Side-chain changes in an antibody Fv designed against an H-NS histone family protein

The target, from an H-NS histone family protein: MTTAEALEKIYESLANDNVELDAAIKDLKAALAAEGLKEAVVEPTRLAQNNRQGRKLMQSYFKKKGVTVTFAA

The starting antibody Fv: VH: QVQLVQSGAEVKKPGASVKVSCKGSGYKFTLGRIHWVRQAPGQRLEWIGEIRPRNGDTKYNQKFKGRVTLTVDISASTAYMELSSLRSEDTAVYYCARSVKNIFTPVALEIWGQGTLVTVSS VL: DVVMTQSPLSLPVTPGEPASISCRSSQSLVASNGLIQLNWYLQKPGQSPQLLIYGASDRFSGVPDRFSGSGSGTDFTLKISRVEAEDVGVYYCMQTLQYPFTFGQGTKVEIK

Here is the predicted structure of the unmutated complex.
Amino acid sequence: MTTAEALEKIYESLANDNVELDAAIKDLKAALAAEGLKEAVVEPTRLAQNNRQGRKLMQSYFKKKGVTVTFAA
Amino acid sequence: QVQLVQSGAEVKKPGASVKVSCKGSGYKFTLGRIHWVRQAPGQRLEWIGEIRPRNGDTKYNQKFKGRVTLTVDISASTAYMELSSLRSEDTAVYYCARSVKNIFTPVALEIWGQGTLVTVSS
Amino acid sequence: DVVMTQSPLSLPVTPGEPASISCRSSQSLVASNGLIQLNWYLQKPGQSPQLLIYGASDRFSGVPDRFSGSGSGTDFTLKISRVEAEDVGVYYCMQTLQYPFTFGQGTKVEIK
């Protein structure tokens, strides 16, 4: 699955009470590796709420799972 | 274009029940949660409860213990609040509102219905 | 239940001047993950409430930048840098940390 497809799973999980979030992060990690990418670029307008504290928590949570996240402008 | 549209005003006698509807449009109805909030004349907002349309899970304010029931009809994209054993102090405007919850977001009532006036008079 | 206390309850303002509303909770509103579960709403005359600020300090989409929120723990503030006529109404703080969710008494902002 592509990085873009894995990110769609992330957005769906965040809109759905985190259902299968960790599995979606695992898929994202594999997609990044397969594409030779070091980080996932998240569209902040795709988040349920786009708040500064939530973005920091998301980055920290994903980093603990081995995924570096940045946010598109 | 996310909207919550509520049923019209109701006049009830003490001891009766009322069922207010809240129809969602412009989003996938199973996502997030529907809350019910009321406001008696000149009073603060008061949270009644919430329902998760995906699975019907509810949380209720214990103040309404046993008198309120929240339900959904997913096929109609509609949530319902039924309040029984009505009293005059239940006279209020009843709002539905939508939130999204996940571990990265604070809970907030982002979209509100227009309100439904329920008048309880003898 | 978490008690939410607002001050002032009535706030007459002159257009163009700043306004400040305080909200205090009976316990900390910081969740275990560090998110602050405090929101601000404006109810304009004859309208439904509308979300202004969530997470103590984040503006909701479409809210003018003259509105700002601050605070953590138990003490929170909503500021309007320059009040406009359309800002009149009742402002409520709300906690969403513990069930039942609870609101402050409201602060009525009106033009003097």

Residues are numbered sequentially along each chain, not by an antibody convention. Every structure and binding outcome here is computed rather than measured.

The site combines target helices with loops around Asp17 and Gln49. In the starting design, heavy-chain Phe104 of CDR-H3 lies among target Leu14, Leu21, Gly54, Leu57, Met58, Tyr61 and Phe62, a largely nonpolar patch. Heavy-chain Arg33 and Arg52 form salt bridges with target Asp17, while the light chain meets the stretch from target Gln49 to Leu57.

1. With the starting design as the baseline, heavy-chain R54K + N102Y + I103F sharply lowers predicted affinity. Originally, Arg54 in CDR-H2 grazes the target, while CDR-H3 Asn102 hydrogen-bonds to the backbone of target Leu14 and Ile103 rests against target Asn18 and Tyr61. The variant cannot be placed reliably on the target. Adjacent new rings may crowd the loop, but no single change can be blamed, and none is kept.

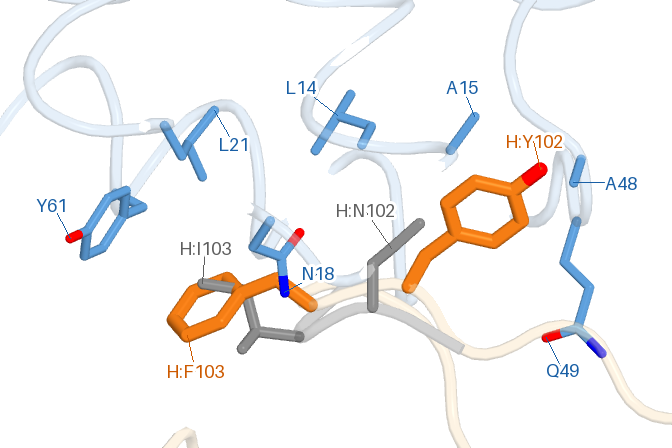
Heavy-chain I103F and N102Y near target Leu14, Asn18 and Tyr61, with old side chains gray, new ones orange and target residues blue. In every panel, a dashed line is a polar contact in that particular model; the text follows the consensus of the predictions, so the two can differ.

2. Relative to the best design so far, heavy-chain I103E gives an equivalent predicted binder. Its backbone still hydrogen-bonds to target Asn18, a bond that needs no particular side chain. Contact with target Tyr61 goes, and heavy-chain Phe104 loses target Phe62. New hydrogen bonds from the binder's backbone to target Asn51 and Gln53 may compensate. Ile103 stays.

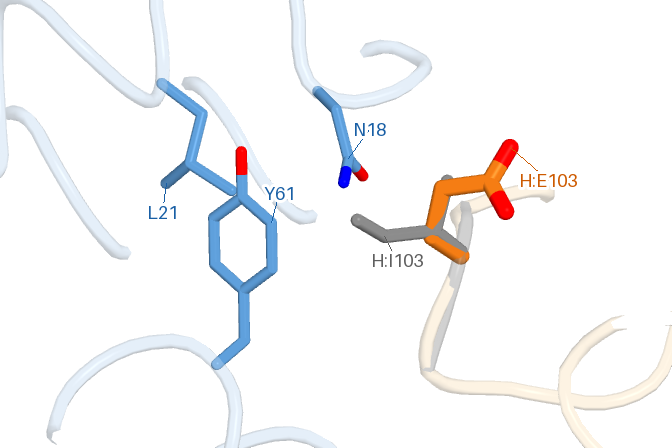
Heavy-chain I103E beside target Asn18, Leu21 and Tyr61.

3. If heavy-chain R52Q + N102S + light-chain G34E goes ahead, the best design so far is expected to remain the better binder. In CDR-H2, neutral Gln52 gives up the salt bridge to target Asp17, and in CDR-H3, Ser102 loses the hydrogen bond to target Leu14. Light-chain Glu34 bonds through its backbone to target Gln53. The lost charge pair is a plausible cost, though it is not tested alone. All three changes are dropped.

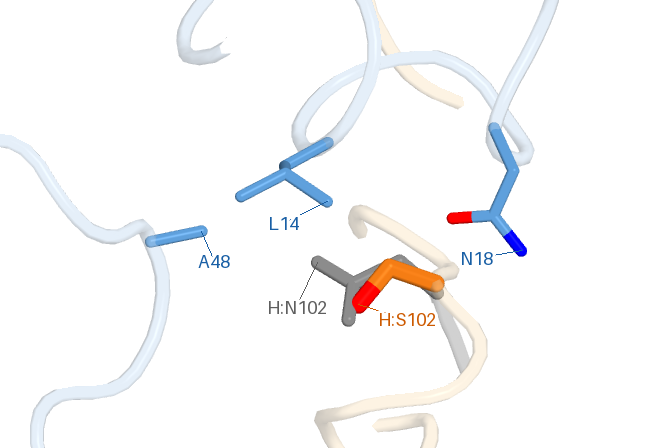
Heavy-chain N102S with target Leu14, Asn18 and Ala48.

4. Against the best design so far, heavy-chain I103V lowers predicted affinity and is set aside. The shorter side chain keeps target Asn18 but no longer reaches Tyr61, and heavy-chain Phe104 loses target Phe62. Glutamate loses the same contacts without penalty, so these losses alone do not explain the result. The difference may be that valine brings no new bonds elsewhere.

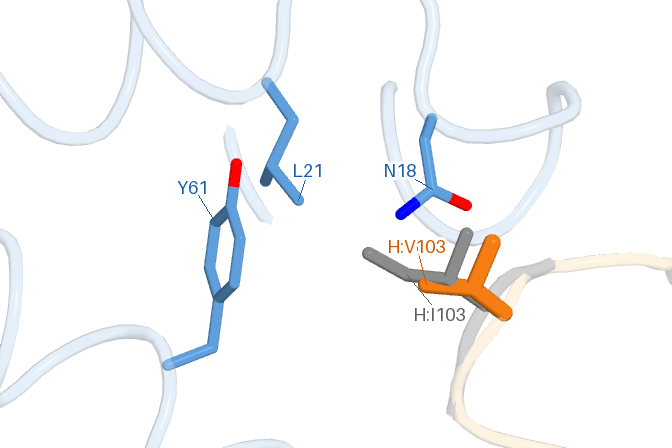
Heavy-chain I103V beside target Asn18, Leu21 and Tyr61.

5. Relative to the best design so far, heavy-chain F104Y makes a far poorer predicted binder, with no dependable bound arrangement. Tyrosine adds only a hydroxyl to the ring lying among the target's helices. Burying a polar group without a partner is costly, and this nonpolar patch probably lacks either the partner or the room. Phe104 stays.

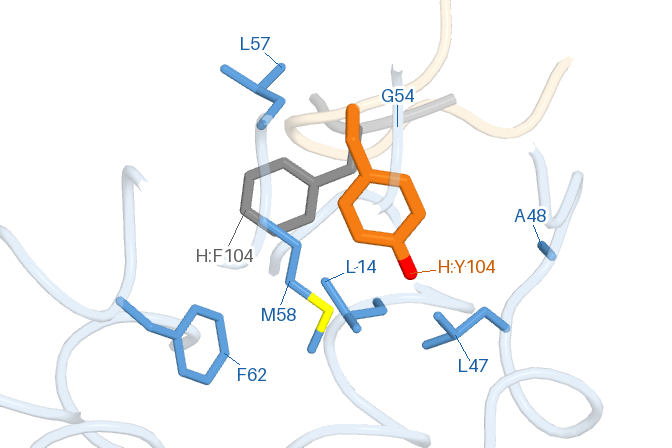
Heavy-chain F104Y among target Leu14, Leu57, Met58 and Phe62.

6. If light-chain D58N is made, the best design so far is predicted to be matched. This CDR-L2 residue lies against target Asn51 with or without its charge. Light-chain Tyr54 trades a hydrogen bond to the backbone of target Asn50 for one to Asn51, and heavy-chain Phe104 loses target Gly54. The change is not adopted.

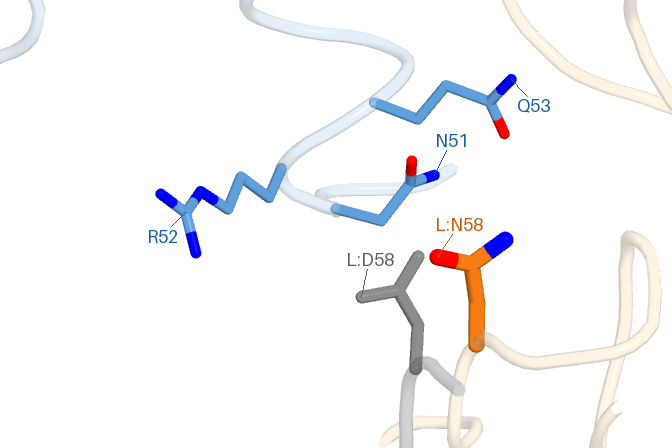
Light-chain D58N near target Asn51, Arg52 and Gln53.

7. Compared with the best design so far, heavy-chain R33Y keeps predicted affinity at baseline. The salt bridge from this CDR-H1 position to target Asp17 becomes a hydrogen bond with added packing, and the light-chain Gly34 backbone bonds to target Gln53. A neutral donor apparently serves about as well as a positive charge here. Arg33 is retained.

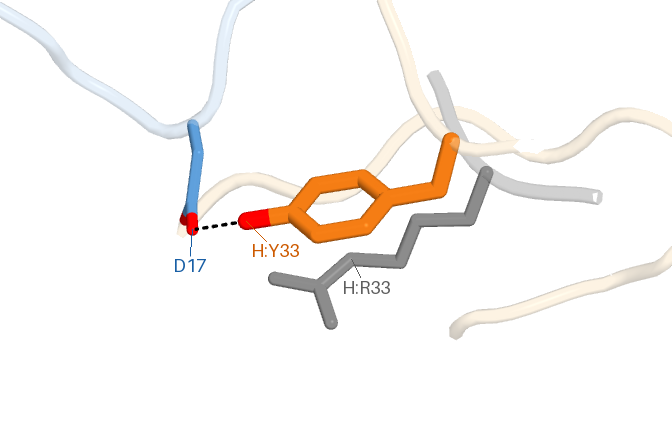
Heavy-chain R33Y beside target Asp17.

8. Relative to the best design so far, light-chain N33P makes a poorer predicted binder. Asn33 in CDR-L1 only brushes target Leu57, and proline makes no lasting contact. So small a loss hardly explains the outcome; proline may instead distort the loop by restricting its backbone. The change is dropped.

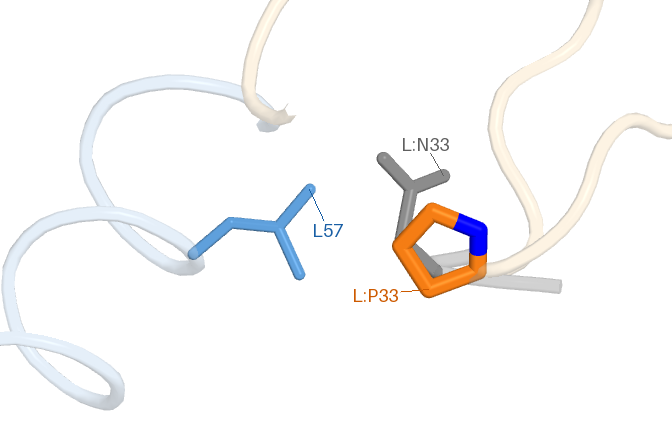
Light-chain N33P near target Leu57.

9. If light-chain D58I goes ahead, the variant is expected to match the best design so far. Isoleucine lies against target Asn51 as aspartate does. Light-chain Tyr54 loses its contacts with target Asn50 and Asn51, and heavy-chain Pro106 its backbone bond to target Gln49, suggesting that this region tolerates some rearrangement. Asp58 stays.

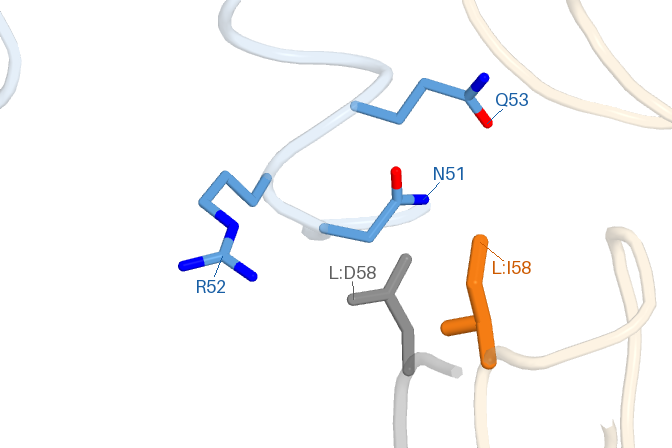
Light-chain D58I near target Asn51, Arg52 and Gln53.

10. With the best design so far as the baseline, heavy-chain R52I + N102D + F104R greatly lowers predicted affinity. No reliable complex emerges, and nothing is kept. Ile52 cannot form a salt bridge with target Asp17, Asp102 lacks the side-chain donor for the target Leu14 backbone, and Arg104 would bring charge into the nonpolar patch. Any of these could contribute.

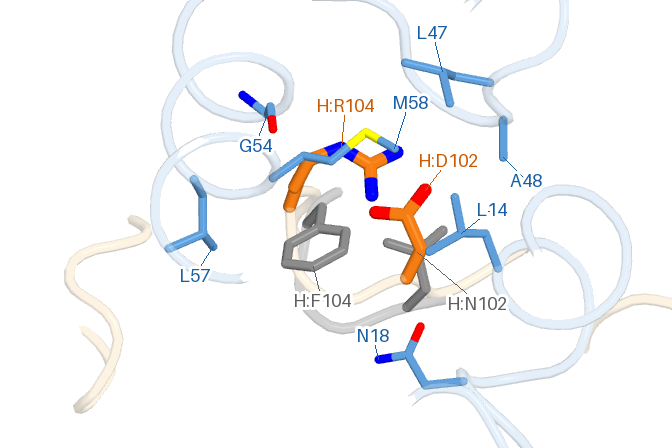
Heavy-chain F104R and N102D with target Leu14, Asn18, Leu57 and Met58.

11. Relative to the best design so far, heavy-chain V100I + N102S + V107L yields an equivalent predicted binder. Within CDR-H3, the larger Ile100 reaches target Ala15 as well as Ala48, Leu107 skims target Gln49, and Ser102 loses the bond to target Leu14. The heavy-chain Gly32 backbone gains a bond to target Asn16. Gains and losses may cancel, and the starting design remains the baseline.

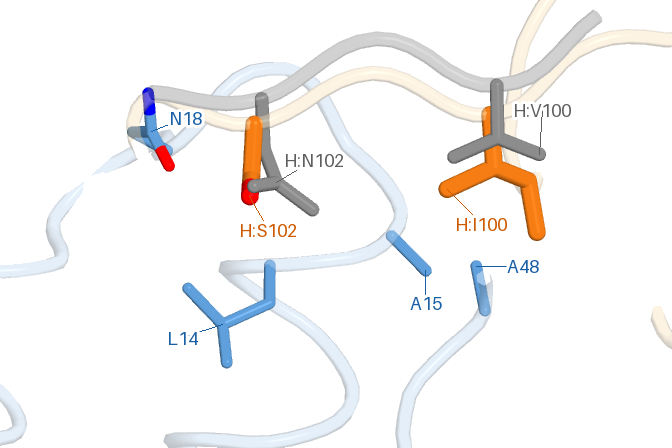
Heavy-chain V100I and N102S near target Leu14, Ala15, Asn18 and Ala48.

12. If heavy-chain R54Y is made, the best design so far is predicted to be outperformed. Arginine only grazes target Asn16 and Val19, whereas tyrosine settles against Asn16, and the light-chain Gly34 backbone bonds to target Gln53. A flat ring may offer this target loop a steadier surface than a flexible side chain does. The change is carried forward.

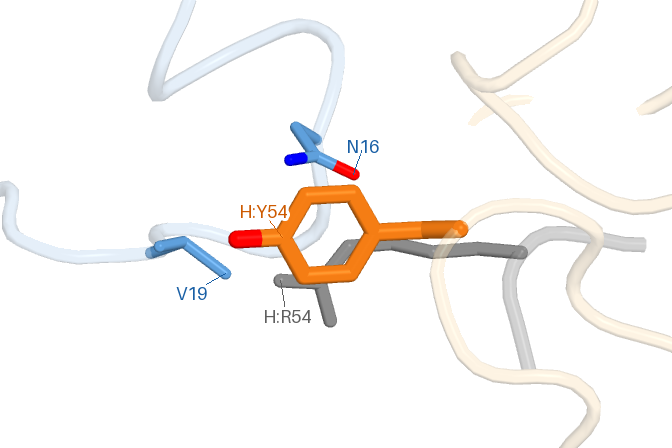
Heavy-chain R54Y beside target Asn16 and Val19.

13. Against the best design so far, now carrying Tyr54, heavy-chain I103E leaves predicted affinity at baseline. Glutamate touches target Asn18 but loses the backbone bond to it, along with the contact to target Tyr61. Heavy-chain Phe104 loses target Phe62, while heavy-chain Leu31 gains target Glu12. The contacts do not make clear why these losses are tolerated. Ile103 stays.

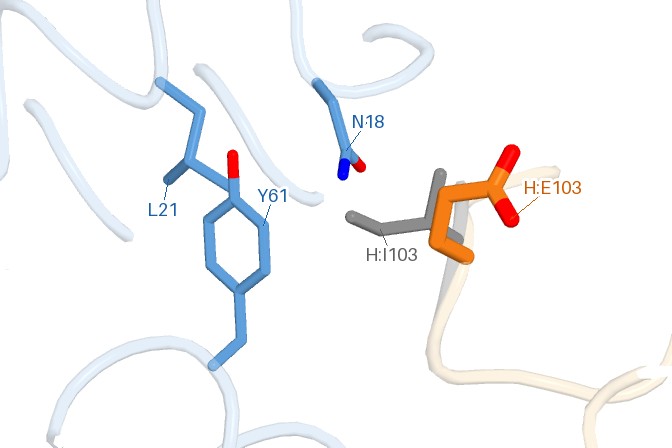
Heavy-chain I103E with target Asn18, Leu21 and Tyr61.

14. Relative to the best design so far, heavy-chain P106V makes a better predicted binder. In the Tyr54 background, this CDR-H3 proline merely brushes target Asn51, whereas valine forms a backbone hydrogen bond to target Gln49. Replacing proline frees a backbone NH and relaxes the loop's geometry, either of which could help. Val106 is kept.

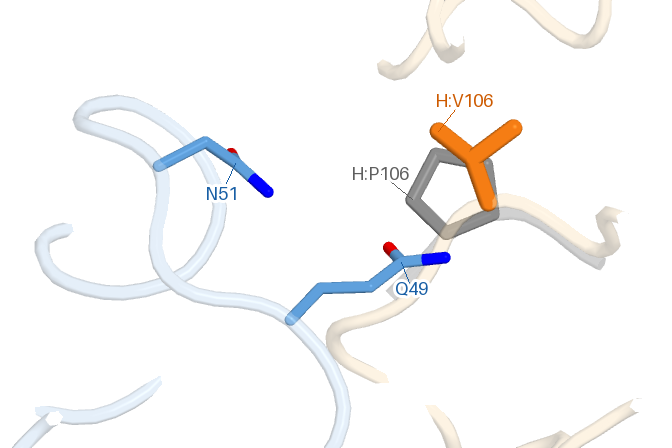
Heavy-chain P106V near target Gln49 and Asn51.

15. If heavy-chain E110L goes ahead, the variant is expected to outperform the best design so far. This CDR-H3 glutamate hydrogen-bonds to target Gln49, while leucine makes only glancing contact with target Ala48. Elsewhere, light-chain Asp58 gains a bond to target Asn51. The local contacts do not explain the gain, though removing a charge may make it cheaper to shed water on binding. Leu110 is carried forward.

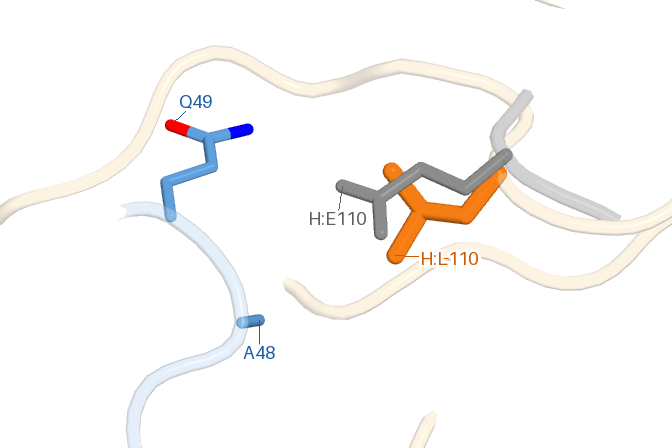
Heavy-chain E110L beside target Ala48 and Gln49.

16. With the best design so far as the baseline, heavy-chain R52K + Y54R + L110H raises predicted affinity. Lys52 preserves the salt bridge to target Asp17 but loses arginine's hydrogen bonds to target Asn16. Arg54 only grazes target Asn16 and Val19, where tyrosine sits closely, and His110 rests against target Gln49. Heavy-chain Thr105 trades packing against target Gln49 for a bond to the Ala48 backbone. With losses mixed among the gains, no single change can take the credit. All three are kept.

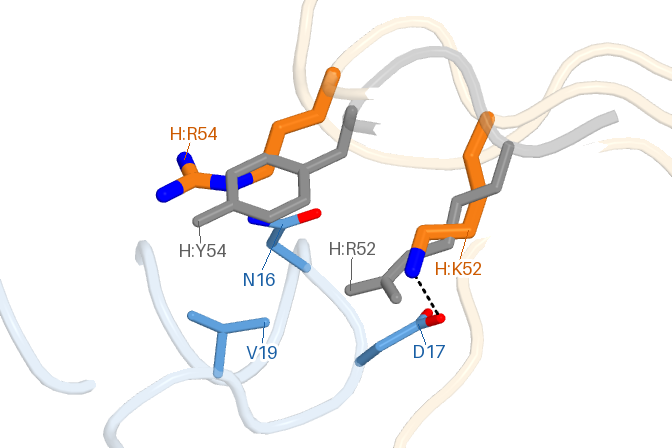
Heavy-chain R52K and Y54R near target Asn16, Asp17 and Val19.

Variant 16 is the best design overall and is predicted to bind far better than the start. It differs from the start by heavy-chain R52K + P106V + E110H, since position 54 has returned to arginine.

Its sequence: VH: QVQLVQSGAEVKKPGASVKVSCKGSGYKFTLGRIHWVRQAPGQRLEWIGEIKPRNGDTKYNQKFKGRVTLTVDISASTAYMELSSLRSEDTAVYYCARSVKNIFTVVALHIWGQGTLVTVSS VL: DVVMTQSPLSLPVTPGEPASISCRSSQSLVASNGLIQLNWYLQKPGQSPQLLIYGASDRFSGVPDRFSGSGSGTDFTLKISRVEAEDVGVYYCMQTLQYPFTFGQGTKVEIK

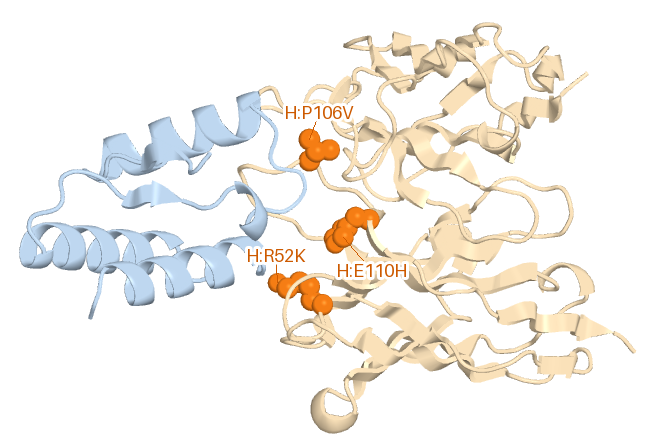
The whole final complex, with the target pale blue, the binder pale orange and side chains that differ from the start as orange spheres.

The predictions favor an interface built around CDR-H3, with phenylalanine at heavy-chain 104 in the target's nonpolar patch. They favor a positive side chain at heavy-chain 52 facing target Asp17, while heavy-chain 33 can meet that residue with arginine or tyrosine. Near target Ala48 and Gln49, they prefer valine to proline at heavy-chain 106, and leucine or, alongside other changes, histidine to glutamate at 110. Tyrosine at heavy-chain 54 helps on its own but is not required, and light-chain 58 accepts varied chemistry. The changes to avoid are a hydroxyl or, probably, a charge at heavy-chain 104, valine at heavy-chain 103, proline at light-chain 33 and, less certainly, paired aromatic rings at heavy-chain 102 and 103.